Biochemist: The target is an HTH hxlR-type domain-containing protein from Deinococcus.

Target sequence: MSDMNDVAPPTFCPVYRAIGVLQEKWVLHIVRALLGSEKGFNELARAVGGCNSATLTQRLESLEDLGIIVKRTEDGGGKLARSVYSLTPAGQELQTVIDAIDAWARAHLSESEPTRCVG

Starting antibody Fv: VH: QVQLQQSGPRLVRPSQTLSLTCAISGDSVSSQYAWNSWIRQSPSRGLEWLGRTAVGKSQSNYYAVSVKSRITVNPDTSRNQFTLQLNSVTPEDTALYYCARIDVGVGGAFAFTYWGQGTLVTVSS VL: QSALTQPASVSGSPGQSITISCTGTSSDVGNLKGLSWYQQHPDKAPKVLLYDASKRASGVSSRFSGSKSGNTASLTISGLQAEDQADYHCSSPGSGLTIVFGGGTKLTVL

Structural biologist: Every structure and binding effect here is a computer prediction, not a measurement.

Biochemist: Numbering each chain sequentially, take V to I at position 104 of VH. Is that a tighter or a looser binder than the start?

Structural biologist: Much looser, by prediction. V104, in CDR-H3, rests against target V70, whereas the mutant has no reliable binding pose. Isoleucine adds just one carbon, so space may be limited.

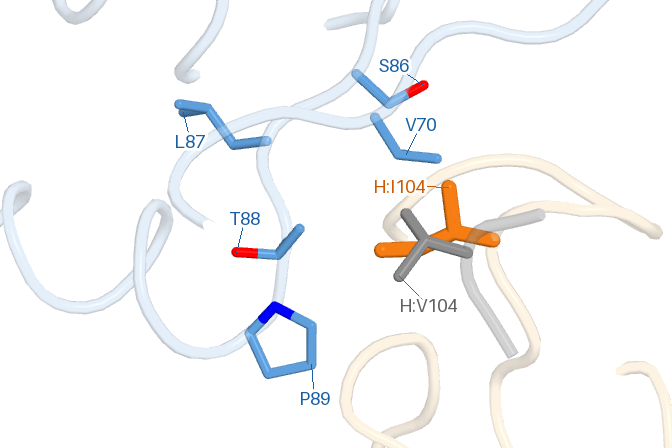
VH V to I at position 104 near target V70 and T88, with the old side chain gray, the new one orange and target residues blue. These views use one predicted model apiece and draw its polar contacts as dashes; only those that persist from model to model count as bonds in the text.

Biochemist: How would you sort Y to W at VH position 33: stronger binder, weaker binder or no change?

Structural biologist: A predicted weaker binder. Y33, in CDR-H1, lies against target V70 and T88, but tryptophan keeps only V70. VH V104 also loses V70, and VL K33 loses its hydrogen bond to the backbone of target L35. The larger ring may nudge the interface apart.

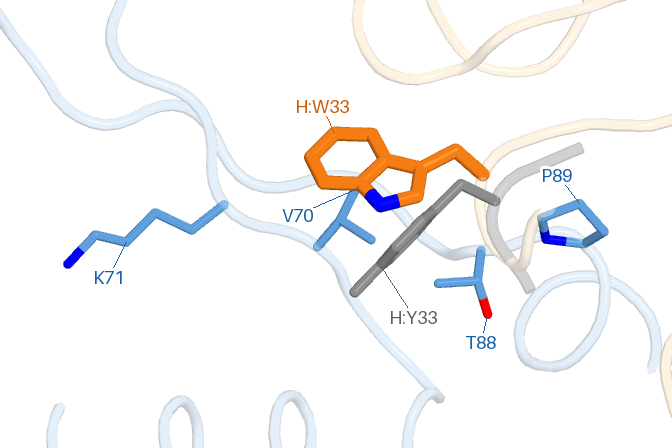
VH Y to W at position 33, with target V70 and T88.

Biochemist: Will the target be bound less tightly after L to P at VL position 97?

Structural biologist: Yes, far less tightly in the model. L97, in CDR-L3, leans on target E93, and the mutant cannot be placed with confidence. Proline has less reach and may distort the loop.

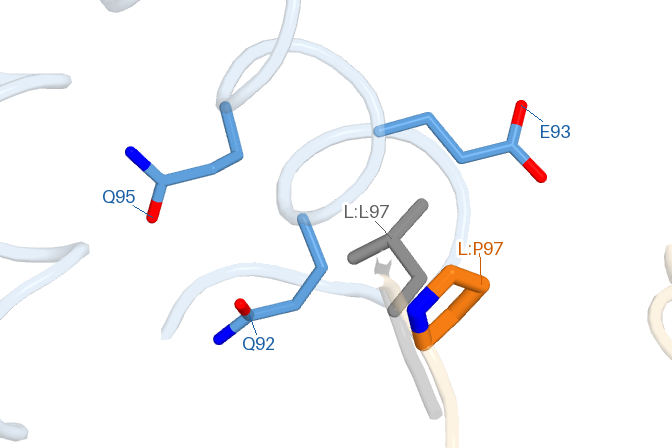
VL L to P at position 97, with target Q92, E93 and Q95.

Biochemist: Is V to P at VH position 104 an upgrade?

Structural biologist: No, a predicted downgrade. Valine's contact with target V70 again gives way to an uncertain pose. Since isoleucine also falls short, both side-chain shape and backbone geometry may matter here.

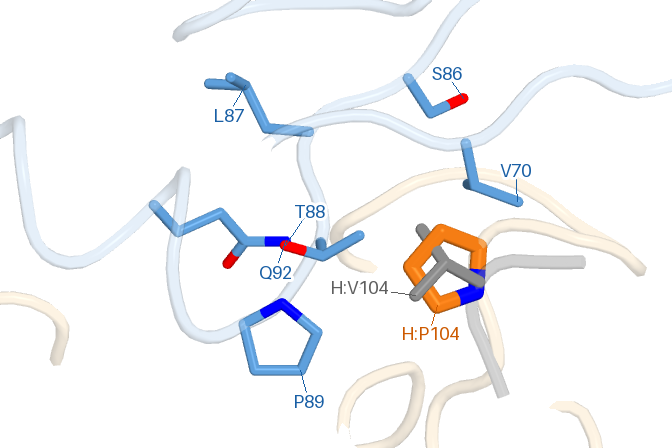
VH V to P at position 104, with target V70, T88 and Q92.

Biochemist: Pair F to A at VH position 110 with D to K at VL position 52. Tighter or looser?

Structural biologist: Predicted to be much looser. F110, in CDR-H3, contacts target Q92, while D52, in CDR-L2, sits near the like charge of target E38. Lysine might seem a natural partner for E38, but the mutant has no trustworthy pose, and neither substitution can be blamed alone.

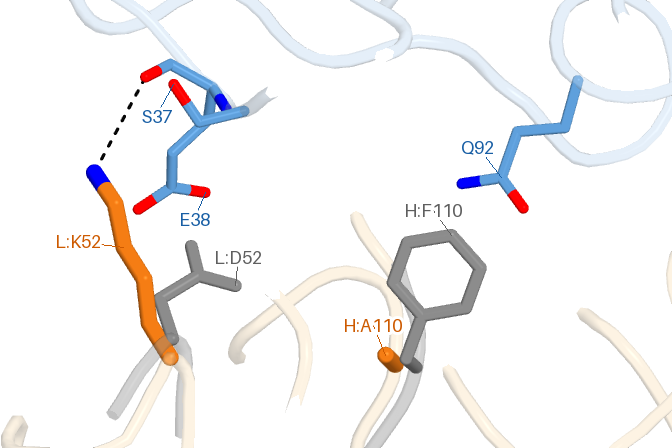
VL D to K at position 52 and VH F to A at position 110, with target S37, E38 and Q92.

Biochemist: Stronger, weaker or unchanged for Q to L at VH position 32 plus L to T at VL position 97?

Structural biologist: Weaker, as computed. Either residue at VH 32 only grazes target T88 and P89. Threonine gives up leucine's contact with target E93, and VL K33 loses its bond to target L35. New packing by VH V55 and A109 apparently doesn't compensate, though I can't separate the two substitutions.

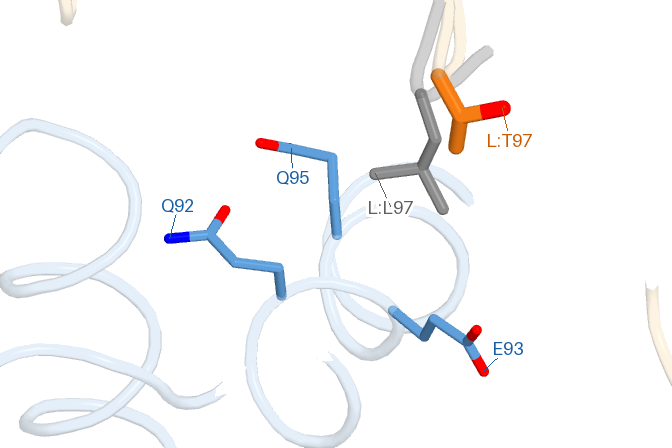
VL L to T at position 97, with target Q92, E93 and Q95.

Biochemist: Does binding loosen with A to T at position 34 and W to Y at position 35, both in VH?

Structural biologist: Yes, predicted binding falls sharply. In CDR-H1, A34 brushes target P89, and W35 spans P89 and E93. The mutant yields no dependable pose. A smaller ring or crowding by threonine could each be responsible.

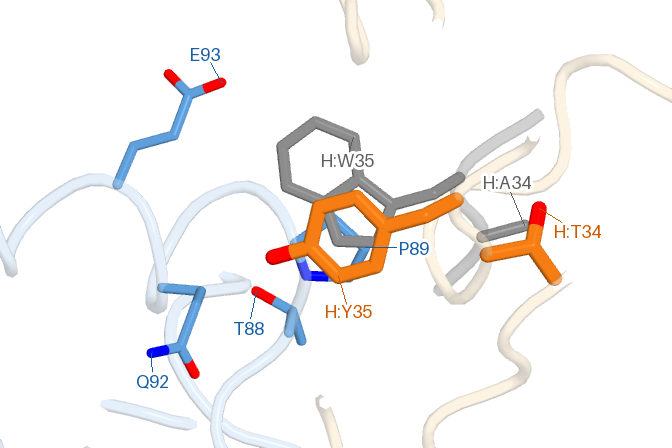
VH A to T at position 34 and W to Y at position 35, with target P89, Q92 and E93.

Biochemist: Is S to R at VH position 58 an upgrade?

Structural biologist: Yes, a predicted upgrade, and it replaces the start as the running best. Neither residue at this CDR-H2 position holds a steady target contact, so the effect seems indirect. VH W35 and S60 gain hydrogen bonds to target Q92 and E93 respectively, and VH A54 meets target P89, although VL K33 loses its bond to target L35.

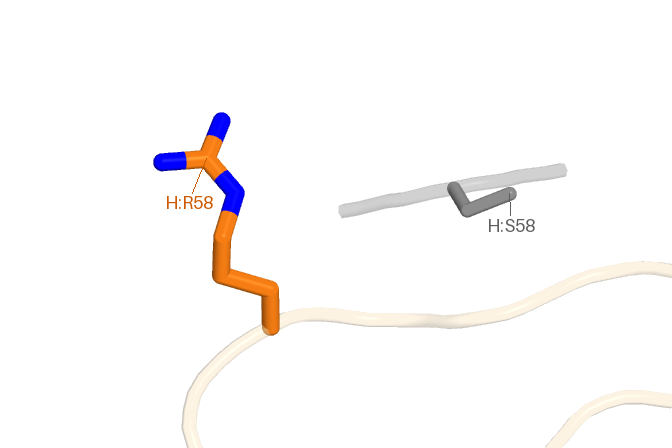
VH S to R at position 58, with the old binder overlaid on the new pose and no target residue near enough to draw.

Biochemist: Relative to that running best, is K to Y at VL position 55 tighter or looser?

Structural biologist: Looser, in the prediction. K55, in CDR-L2, forms a salt bridge with target E38 but lies near the positive target R82. Tyrosine instead rests against R82 and hydrogen bonds to it. Other contacts appear too, which suggests the salt bridge is worth more than its replacements.

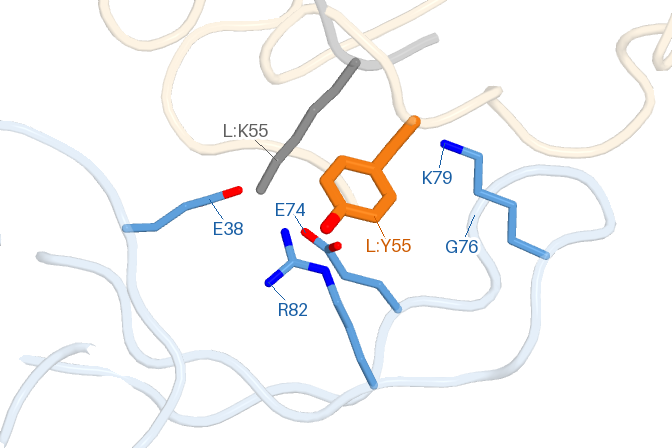
VL K to Y at position 55, with target E38, E74 and R82.

Biochemist: Which bin for F to W at VH position 110 with L to P at VL position 97: stronger, weaker or no change?

Structural biologist: Weaker, as modelled. F110 only skims target L35 and Q92, while tryptophan bonds to the L35 backbone and presses against Q92. But proline trades leucine's packing against target Q92 and E93 for glancing contacts with Q95 and T96. VH R52 gains a salt bridge to E93 while VH Y62 loses its hydrogen bond there. Proline is the likelier culprit, given its earlier result alone.

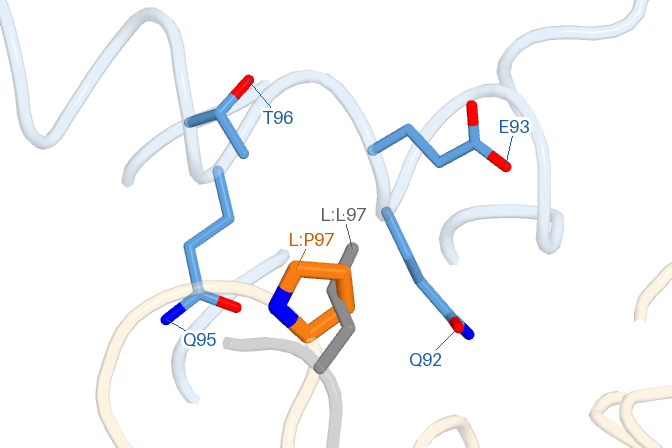
VL L to P at position 97, with target Q92, E93, Q95 and T96.

Biochemist: Will the target be held less tightly after A to L at VH position 109?

Structural biologist: Yes, much less tightly, by prediction. In CDR-H3, alanine lightly touches target L87 and Q92, and leucine packs against both. Other packing increases too, yet the hydrogen bonds from VH Y62 to target E93 and VL Y51 to target R72 disappear. The bulk may wedge those partners apart.

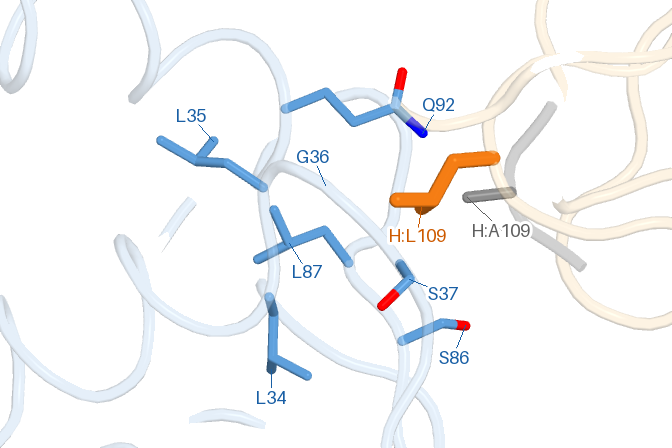
VH A to L at position 109, with target L35, L87 and Q92.

Biochemist: Is W to F at VH position 35 an upgrade?

Structural biologist: No, a computed downgrade. Tryptophan covers target P89 and E93 and hydrogen bonds to Q92. Phenylalanine, smaller and lacking the ring NH, keeps only P89. VH A54 and Y62 also lose contacts, so both size and the donor probably count.

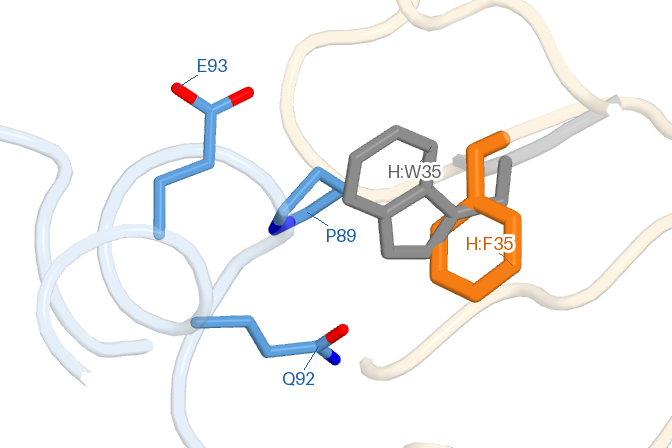
VH W to F at position 35, with target P89, Q92 and E93.

Biochemist: Take G to L at VH position 105 with G to E at VL position 30. Tighter or looser than the running best?

Structural biologist: Tighter, by prediction, so both carry forward alongside VH R58. In CDR-H3, glycine scarcely reaches target V70 and R72, whereas leucine makes a hydrophobic contact with V70. VL position 30 has no steady contact either way. VL Y51 gains packing and a hydrogen bond with target E38, and VL D52 meets target S37. Leucine is a plausible cause, but no mutant isolates it.

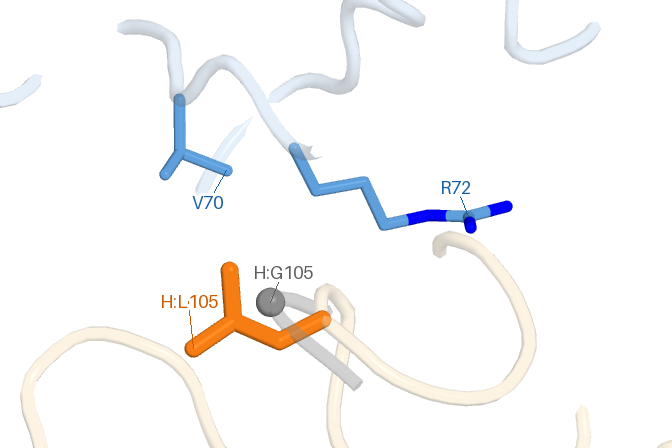
VH G to L at position 105, with target V70 and R72.

Biochemist: Sort S to R at VH position 60: stronger, weaker or no change?

Structural biologist: Essentially no predicted change, so serine stays. It already hydrogen bonds to target E93. Arginine offers packing and a salt bridge instead, perhaps offset by the cost of ordering and desolvating a long, charged side chain.

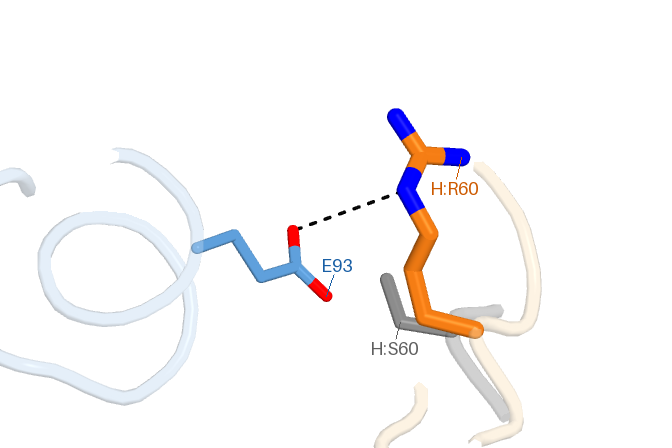
VH S to R at position 60, with target E93.

Biochemist: Is the target bound less tightly after F to N at VH position 110?

Structural biologist: No, more tightly in the model, making this the running best. Phenylalanine only brushes target L35 and Q92. Asparagine hydrogen bonds to Q92, and the backbone of VH A109 now does too. A compact amide seems to suit that glutamine better than a loosely seated ring.

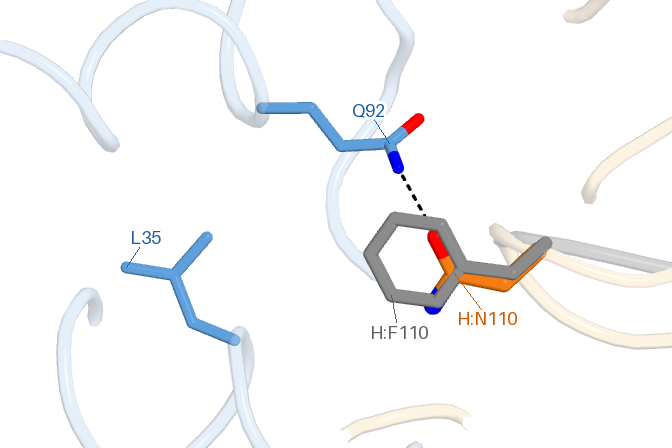
VH F to N at position 110, with target L35 and Q92.

Biochemist: Which design is best overall?

Structural biologist: The one combining VH S to R at position 58, G to L at position 105 and F to N at position 110 with VL G to E at position 30. It is predicted to bind far better than the start, with a confidently modelled interface.

Its sequence: VH: QVQLQQSGPRLVRPSQTLSLTCAISGDSVSSQYAWNSWIRQSPSRGLEWLGRTAVGKRQSNYYAVSVKSRITVNPDTSRNQFTLQLNSVTPEDTALYYCARIDVLVGGANAFTYWGQGTLVTVSS VL: QSALTQPASVSGSPGQSITISCTGTSSDVENLKGLSWYQQHPDKAPKVLLYDASKRASGVSSRFSGSKSGNTASLTISGLQAEDQADYHCSSPGSGLTIVFGGGTKLTVL

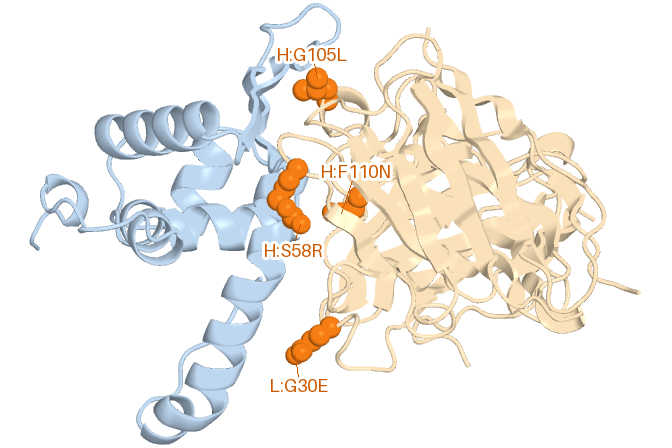
The whole final complex, with the target pale blue, the binder pale orange and side chains that differ from the start as orange spheres.

Biochemist: So what does this target want from a binder?

Structural biologist: Around target P89, Q92 and E93, the predictions favor packing combined with hydrogen bonds: tryptophan at VH 35, polar partners at VH 60 and 62, asparagine at VH 110 and leucine at VL 97. Near target V70, they favor VH Y33 and V104, probably helped by hydrophobic L105. At target E38, E74 and R72, they favor a positive VL K55 for the acids and a hydrogen-bonding VL Y51 for E38 and R72. VH R58 appears to help indirectly.

They disfavor extra bulk at VH 33, 104 and 109, proline at VH 104 or VL 97, and a smaller ring at VH 35. Added contacts tend not to improve predicted binding when they cost existing hydrogen bonds or a salt bridge.